# Fitting a helical minibinder to THTE_2680

The site on THTE_2680, a nucleoid-associated protein from Planctomycetota, poses a problem of mixed chemistry. Its helices present leucines, valines and methionines alongside charged and polar side chains. A binder has to cover the oily surface without stranding those polar groups away from water or a partner.

Target sequence: MLKELAQLTALLRNAKDISEKLEGVMARLKEERIVGSAGGGLVKVEVDGLADPRRVTIEPALLKPEDKDLLEELLVGAMRDAIQKARERHMQLVTEFTGGLPLPGLDIFSKFLGTTE

Starting binder, 65 residues in three helices: EDELERALRSATPEELRSLIRKFERGASFLEFSIRLGGDNAPDSVRQLLAQVRAAIDELRKLAAS

Computed backbone of the complex, before any changes:
Amino acid sequence: MLKELAQLTALLRNAKDISEKLEGVMARLKEERIVGSAGGGLVKVEVDGLADPRRVTIEPALLKPEDKDLLEELLVGAMRDAIQKARERHMQLVTEFTGGLPLPGLDIFSKFLGTTE
Amino acid sequence: EDELERALRSATPEELRSLIRKFERGASFLEFSIRLGGDNAPDSVRQLLAQVRAAIDELRKLAAS
């Protein structure tokens, strides 16, 4: 009874600490601004660390009707570049946070972790 | 130590559901991170998710009693 309650309490305290630290990671990612580009900078797309789009910048010379197909191609390229950079930043921060978290032996929580598949 | 144990014994169902929602947000972020990383997602992220999920399951048991 008391031993089981202490184990449950430790599980819940650890989950609370994890959840609060992850809220910090998410807030940090939302504050970041990451720029992807294409065409040597003719088109730039800015996203946050969660890949939410924030701004697009297009060189005015590309705003001619004859350049429509090129502009569309460069927009896709800049978006892909921005999203890839945001994904890399996301994984970097999550890896740093998990590498800095104490991970007590999972045997303490084995009772609660049961079968996993 | 004793304070969390006492709080859990006296928690209302609404307090338990509030804590569950907090843990569910953490689990959702970890699930999202795993999807982004695919095969490259670190095992430590999966272990954290398992711990948070186990905590949610236990809280749901308490809320059902």
């Amino acid at each position: 009874m008391l031993k089981e309650l202490a184990q449950l309490t430790a599980l819940l305290r650890n989950a609370k600490d994890i959840s609060e630290k992850l809220e910090g990671v998410m807030a940090r990612l939302k504050e970041e601004r990451i720029v992807g580009s294409a065409g040597g900078g003719l088109v730039k797309v800015e996203v946050d660390g969660l890949a939410d789009p924030r701004r697009v910048t297009i060189e005015p010379a590309l705003l001619k009707p004859e350049d429509k197909d090129l502009l569309e191609e460069l927009l896709v390229g800049a978006m892909r570049d921005a999203i890839q950079k945001a994904r890399e930043r996301h994984m970097q921060l999550v890896t740093e946070f998990t590498g800095g978290l104490p991970l007590p032996g999972l045997d303490i929580f084995s009772k609660f972790l049961g079968t996993t598949e | 130590e004793d304070e969390l144990e006492r709080a859990l014994r006296s928690a209302t169902p609404e307090e338990l559901r509030s804590l569950i929602r907090k843990f569910e947000r953490g689990a959702s972020f970890l699930e999202f991170s795993i999807r982004l990383g695919g095969d490259n997602a670190p095992d430590s992220v999966r272990q954290l998710l398992a711990q948070v999920r186990a905590a949610i399951d236990e809280l749901r048991k308490l809320a059902a009693s």

All structures and outcomes here are computed rather than measured, with each effect resting on how a structure prediction model rates the interface. Each candidate makes replacements in the running best binder and is compared with it.

## L to I at position 36, R to F at position 46

This pair is expected to enhance affinity over the starting design. In binder helix 2, L36 rests against target R87 and H90, while I36 keeps both and also reaches target M91, perhaps because its branching fits this surface better. Position 46, in helix 3, makes no steady target contact as either R or F. Neither replacement is tested alone, and both carry forward in the new running best.

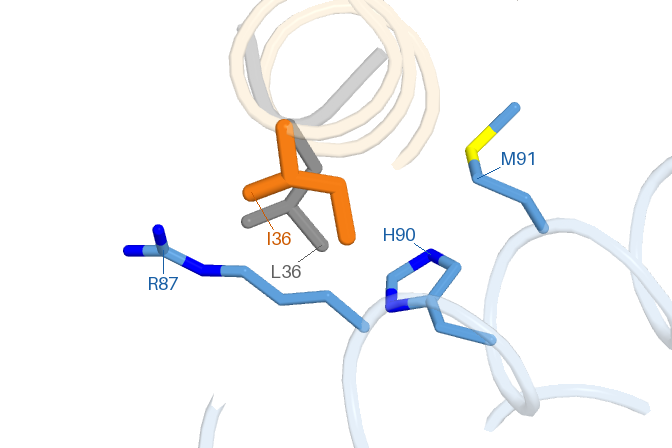
L to I at position 36 beside target R87, H90 and M91, with the old side chain gray, the new one orange and target residues blue. In every panel, a dashed line is a polar contact in that particular model; a bond that most other predictions lack is treated as absent in the text.

## F to L at position 23, S to F at position 33

These helix 2 replacements are predicted to be severely damaging. In the running best, binder F23 lies against target A15 and K16, and binder S33 hydrogen bonds to target H90. The candidate has no reliably modelled pose, so new contacts cannot explain the result. Crowding by a ring at position 33 is one possibility.

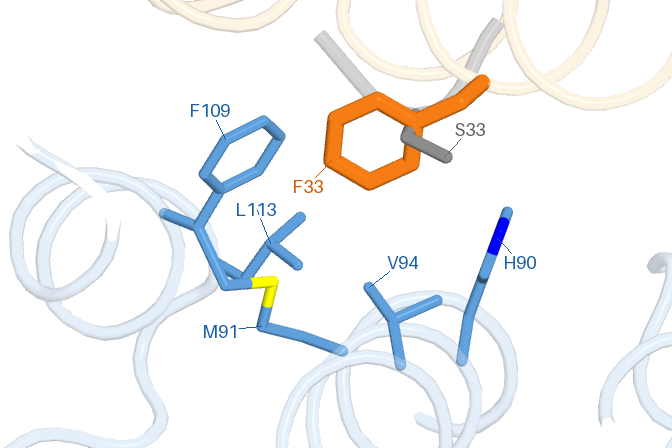
S to F at position 33, with target H90, M91, V94, F109 and L113.

## L to F at position 4, L to A at position 48

Together these are predicted to boost binding. In helix 1, F4 keeps the leucine's contacts with target T9, L12 and R13 and adds target K16. In helix 3, A48 retains target I18 but gives up target T98, L101 and L103.

Elsewhere, binder S33, P42 and S44 gain packing against target V94, T95 and T98, respectively. The ring may cover more surface while the alanine lets its neighbours settle closer, though their contributions cannot be separated. Both replacements join the running best.

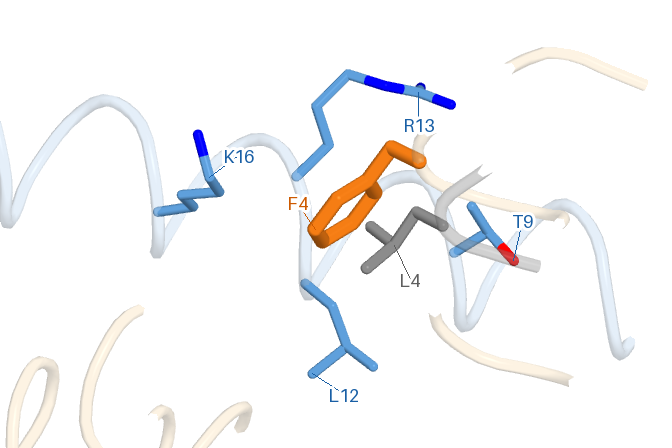
L to F at position 4, with target T9, L12, R13 and K16.

## S to E at position 33, L to T at position 62

This candidate is expected to be a much weaker binder and is dropped. E33 still hydrogen bonds to target H90 and touches target V94, but binder I36 loses target M91 and binder V45 loses target V94. In helix 3, T62 gives up only glancing contacts with target L8 and L12. A longer, charged side chain at position 33 may disturb the surrounding nonpolar packing.

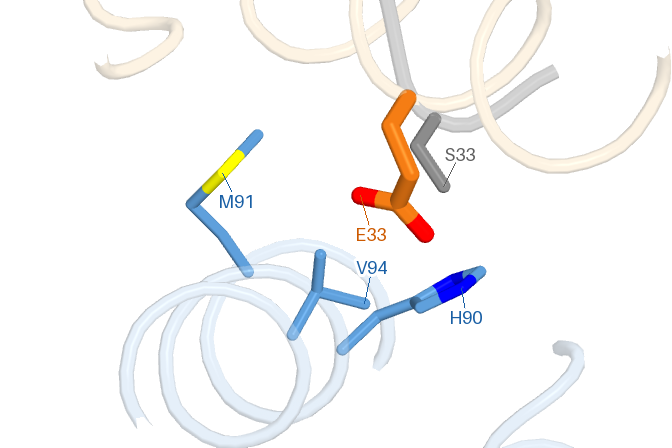
S to E at position 33, with target H90, M91 and V94.

## R to A at position 9, S to A at position 18

Both alanines together are predicted to be tolerated, with no clear gain, so the running best stands. These positions, in helices 1 and 2, have no steady target contact before or after, which fits the neutral result.

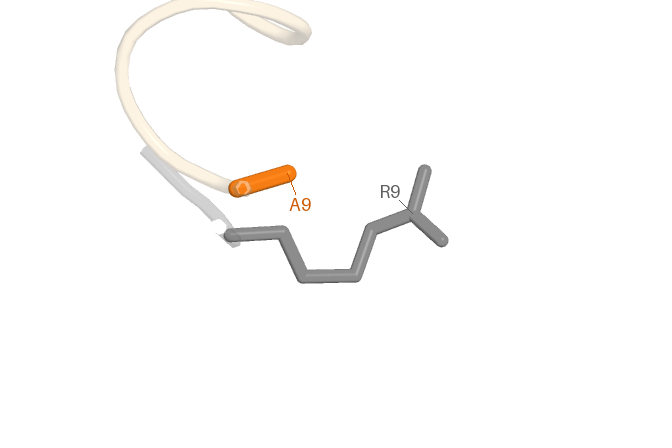
R to A at position 9, with no target residue near enough to draw.

## N to R at position 40, A to Q at position 54

Affinity is expected to stay about the same, and neither replacement is kept. Loop position 40 remains out of steady contact. In helix 3, Q54 holds target L11 but loses the alanine's contact with target F112. Binder E58 also loses that ring, while binder Q51 gains target F109, possibly in compensation.

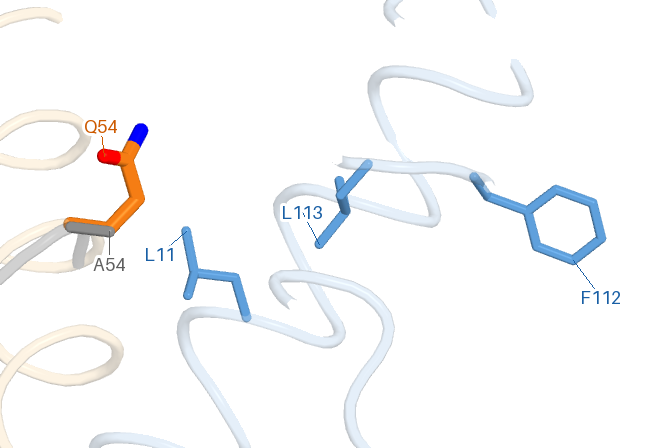
A to Q at position 54, with target L11, F112 and L113.

## E to D at position 14, A to Q at position 54

This pair is predicted to be tolerated but does not displace the running best. Position 14, in helix 2, has no steady target partner either way. Binder positions 54 and 58 again lose target F112, and binder A48 loses target I18. The two Q54 candidates suggest that these contacts with target F112 are dispensable.

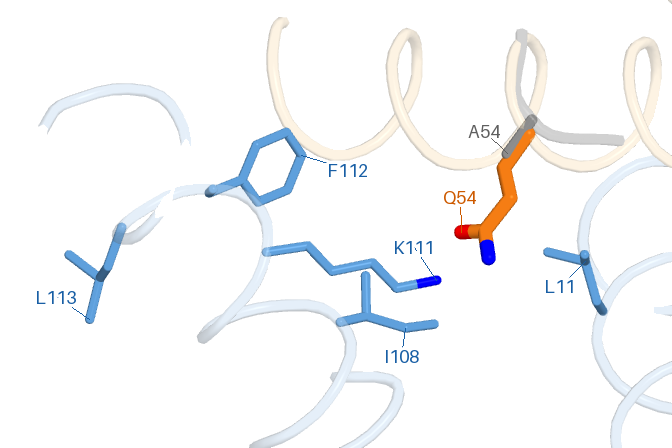
A to Q at position 54, with target L11, I108, K111, F112 and L113.

## P to A at position 42, E to Y at position 58

These replacements are expected to reduce affinity and are set aside. Loop residue A42 touches target T95, as the proline does. In helix 3, Y58 keeps target L8 and trades target F112 for L12, F109 and L113, while binder K61 gains a hydrogen bond to the target L113 backbone. Binder A48 shifts from target I18 to T98, and binder A54 loses target F112. The tyrosine may rearrange the interface without improving its fit.

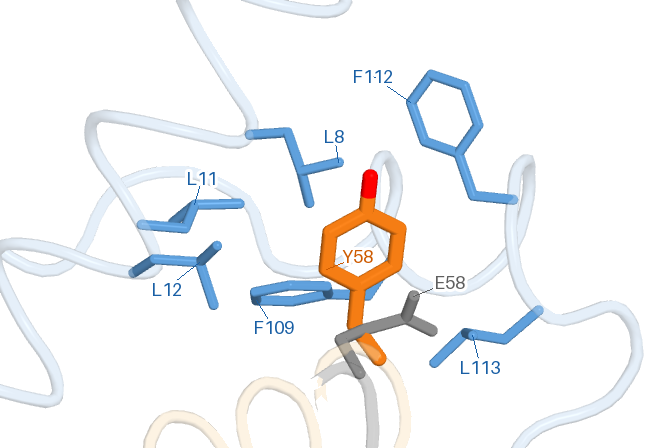
E to Y at position 58, with target L8, L11, L12, F109, F112 and L113.

## F to T at position 32, E to Y at position 58

This combination is predicted to diminish binding. In helix 2, T32 only grazes target H90, against which F32 packs. Y58 keeps target L8 and F112 and adds target L12, and binder D57 gains target L113. However, binder K22 loses its salt bridge to target E20, and binder A54 again loses target F112. Two setbacks cast suspicion on Y58, although neither isolates it.

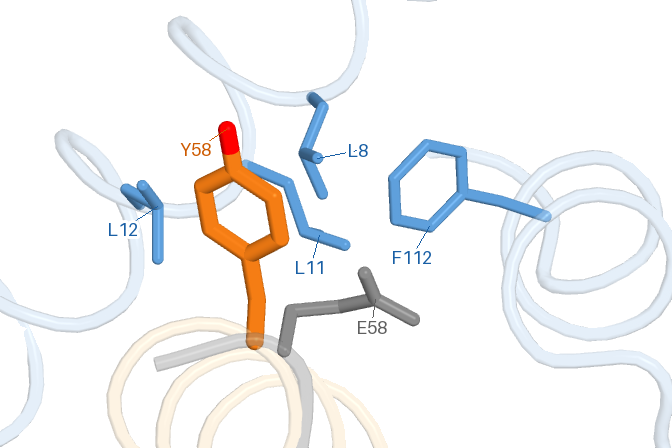
E to Y at position 58, with target L8, L11, L12 and F112.

## D to E at position 2, K to V at position 22

The pair is predicted to be damaging and is not kept. Near the binder's N terminus, D2 forms a salt bridge with target R13 that E2 does not maintain. In helix 2, V22 gives up the lysine's salt bridge with target E20 and merely brushes target S19. Binder Q51 gains target F109 but loses its hydrogen bond to target N14. The combined loss of polar pairings is a plausible cause.

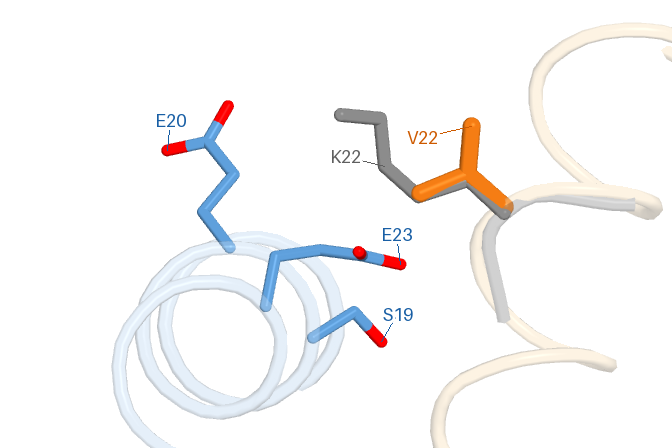
K to V at position 22, with target S19, E20 and E23.

## S to A at position 33, Q to H at position 47

This candidate is expected to be a weaker binder than the running best. A33 still touches target V94 but lacks the hydroxyl that bonds to target H90. In helix 3, H47 loses only a faint contact with target L103. The missing hydrogen bond seems the likelier cost.

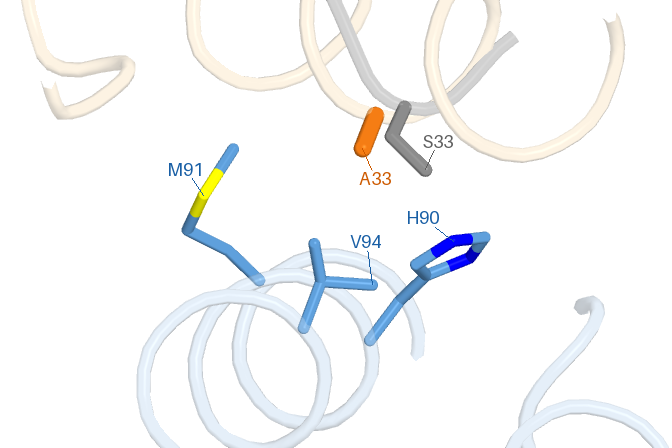
S to A at position 33, with target H90, M91 and V94.

## F to Y at position 4, V to N at position 45

These changes are expected to reduce affinity, so the running best stays. Y4 hydrogen bonds to the target L12 backbone but loses target T9. In helix 3, N45 hydrogen bonds to target T98 but loses target V94. Binder I36 also loses target M91, while binder Q51 gains target L106. Polar groups must shed water to bind, and the new bonds may not repay that cost and the lost packing.

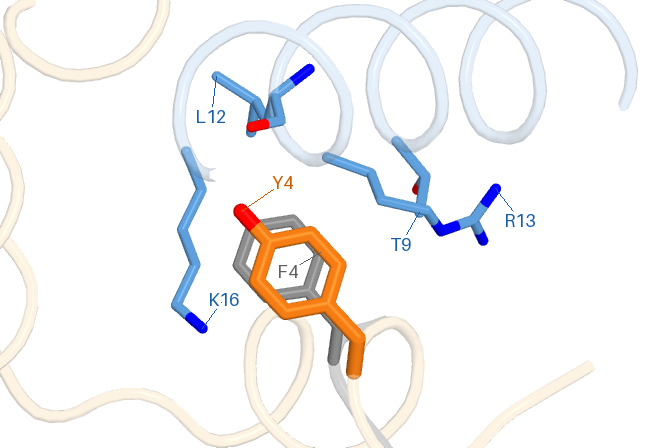
F to Y at position 4, with target T9, L12, R13 and K16.

## F to K at position 29, L to S at position 30

These helix 2 replacements are predicted to diminish binding sharply. Binder F29 sits among target L22, V25, M26, L29, H90 and V94, whereas K29 reaches only target L22, E23 and M26. S30 keeps just a trace of the leucine's contact with target L22. Binder S33 also loses target V94, and binder V45 loses target T98. Charged and polar side chains appear poorly suited to this largely hydrophobic pocket.

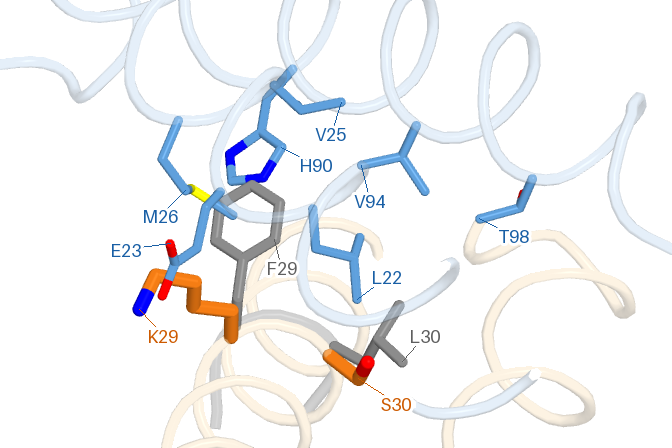
F to K at position 29 and L to S at position 30, with target L22, E23, V25, M26, H90, V94 and T98.

## D to W at position 2, S to L at position 33

A much weaker binder is expected from this pair. W2 loses the salt bridge to target R13, and L33 keeps target V94 but cannot hydrogen bond to target H90. Binder F29 loses target H90 and V94, and binder I36 loses target M91, suggesting that the leucine wedges its neighbours away. New contacts from binder K22 to target E23 and binder Q47 to target L106 do not rescue it.

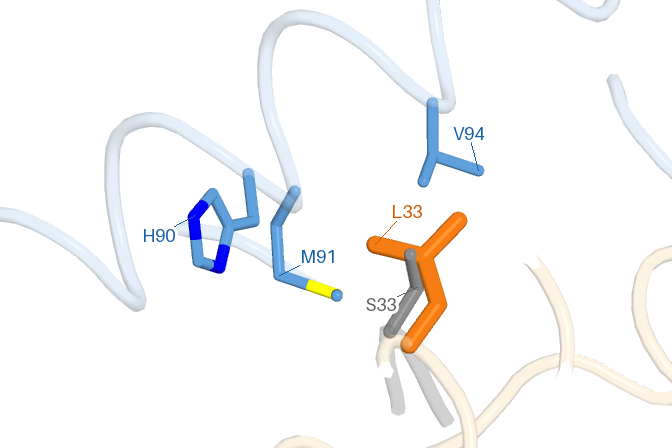
S to L at position 33, with target H90, M91 and V94.

## F to A at position 23, S to Y at position 33

This combination is predicted to be highly damaging. It removes the binder ring that covers target A15, K16 and S19, and puts a bulky one in place of the serine facing target H90. The binder cannot be placed with confidence, so new contacts are unknown, but the outcome matches the other enlargements at position 33.

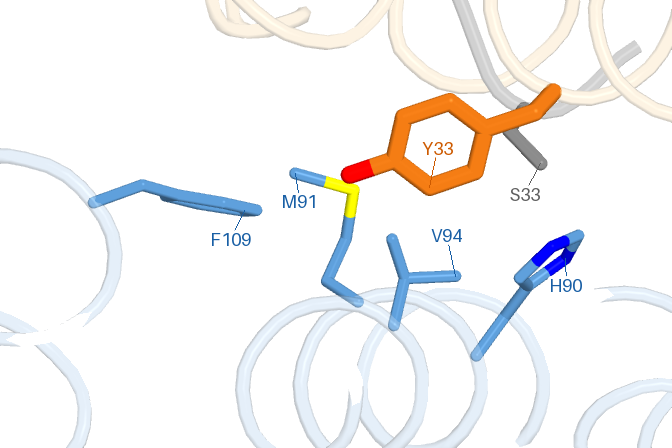
S to Y at position 33, with target H90, M91, V94 and F109.

## F to W at position 23, V to L at position 45

These larger side chains are predicted to be tolerated, and the running best is unchanged. W23 keeps target A15, K16 and S19 and adds target L12, while L45 preserves the valine's contacts with target V94 and T98. Binder Q51 gains target F109, and binder P42 loses target T95. The salt bridge from binder K22 to target E20 also disappears, so it seems not to be essential.

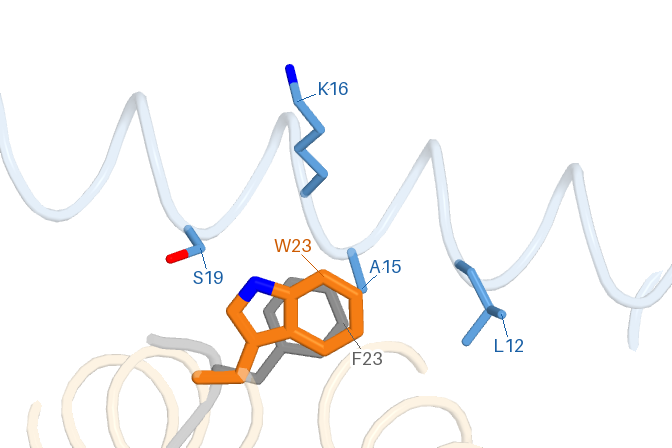
F to W at position 23, with target L12, A15, K16 and S19.

## E to W at position 5, F to I at position 23

Little change in affinity is expected, and neither replacement carries forward. In helix 1, W5 touches target L5 instead of T9. I23 holds target A15 and K16 but not S19, while packing elsewhere is both gained and lost. Position 23 apparently does not require a ring, which points toward F33 as the larger problem in the earlier candidate that pairs it with L23.

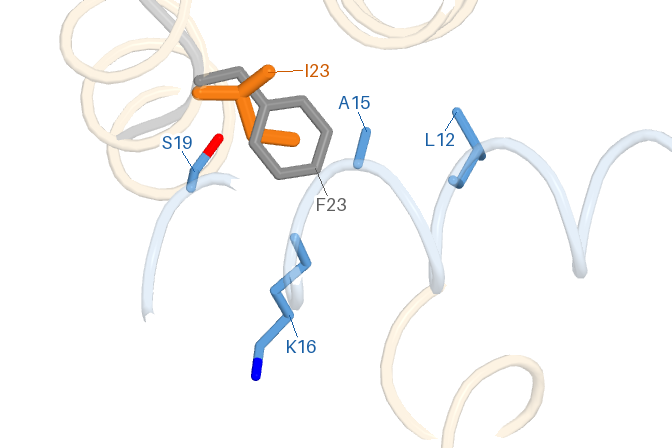
F to I at position 23, with target L12, A15, K16 and S19.

## E to D at position 5, F to A at position 32

This pair is predicted to be tolerated without benefit and is not adopted. D5 keeps target T9 and adds a salt bridge to target R13, A32 loses target H90, and binder Q51 gains target F109. Either the gains offset the loss or F32 contributes little.

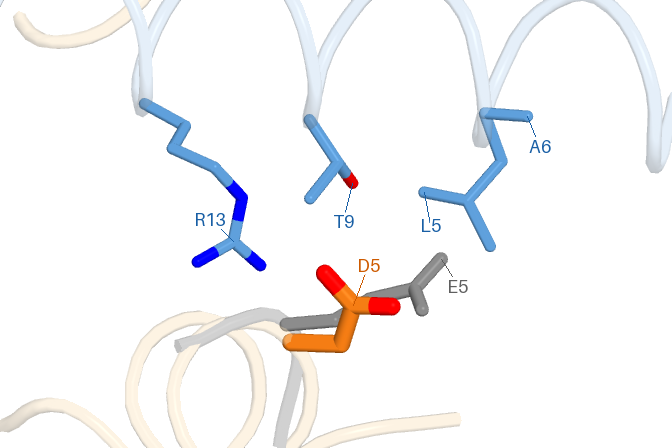
E to D at position 5, with target L5, A6, T9 and R13.

## F to P at position 23, L to R at position 30

These replacements are expected to reduce affinity greatly. They remove the side chains that cover target A15, K16, S19 and L22, and no dependable pose emerges to show new contacts. Proline may disrupt helix 2, and arginine would bring a charge toward a nonpolar patch.

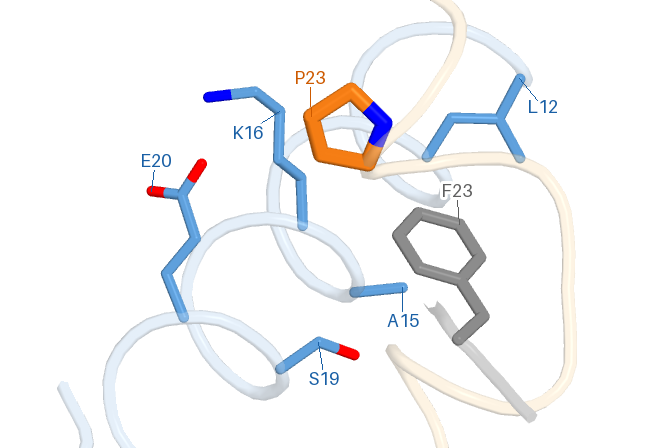
F to P at position 23, laid onto the earlier design's pose, with target L12, A15, K16, S19 and E20.

## The overall best and what this target wants

The overall best carries L to F at position 4, L to I at position 36, R to F at position 46 and L to A at position 48. It is expected to be a stronger binder than the start, and its interface is modelled with confidence.

Final sequence: EDEFERALRSATPEELRSLIRKFERGASFLEFSIRIGGDNAPDSVFQALAQVRAAIDELRKLAAS

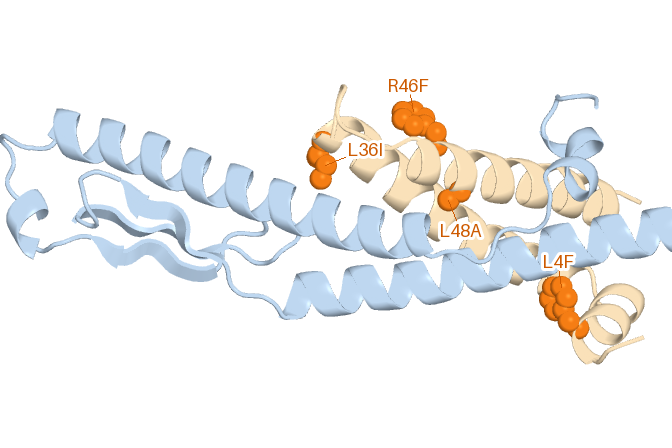
The final complex, with the target pale blue, the binder pale orange and side chains that differ from the start as orange spheres.

The predictions favor a hydrophobic face on binder helix 2, with F29 and L30 at the patch around target L22 and I36 reaching target M91. Between them, position 33 does best as serine, which is small and can hydrogen bond to target H90. The candidate with alanine there fares worse and all those with larger residues far worse, though each carries a second replacement.

Nonpolar side chains are also favored at binder position 4 (F, against target L12 and K16), position 23 (F, W or I, against target A15 and K16) and position 45 (V or L, against target V94). A small alanine suffices at position 48. Binder D2, K22 and R25 complement target R13, E20 and E23, respectively, although R25 is untested and the K22 bridge can be spared in at least one setting.

The predictions argue against bulk at binder position 33, polar or charged residues at positions 29 and 30, and proline within helix 2. More tentatively, they disfavor tyrosine at position 58 and trading nonpolar packing for hydrogen bonds at positions 4 and 45.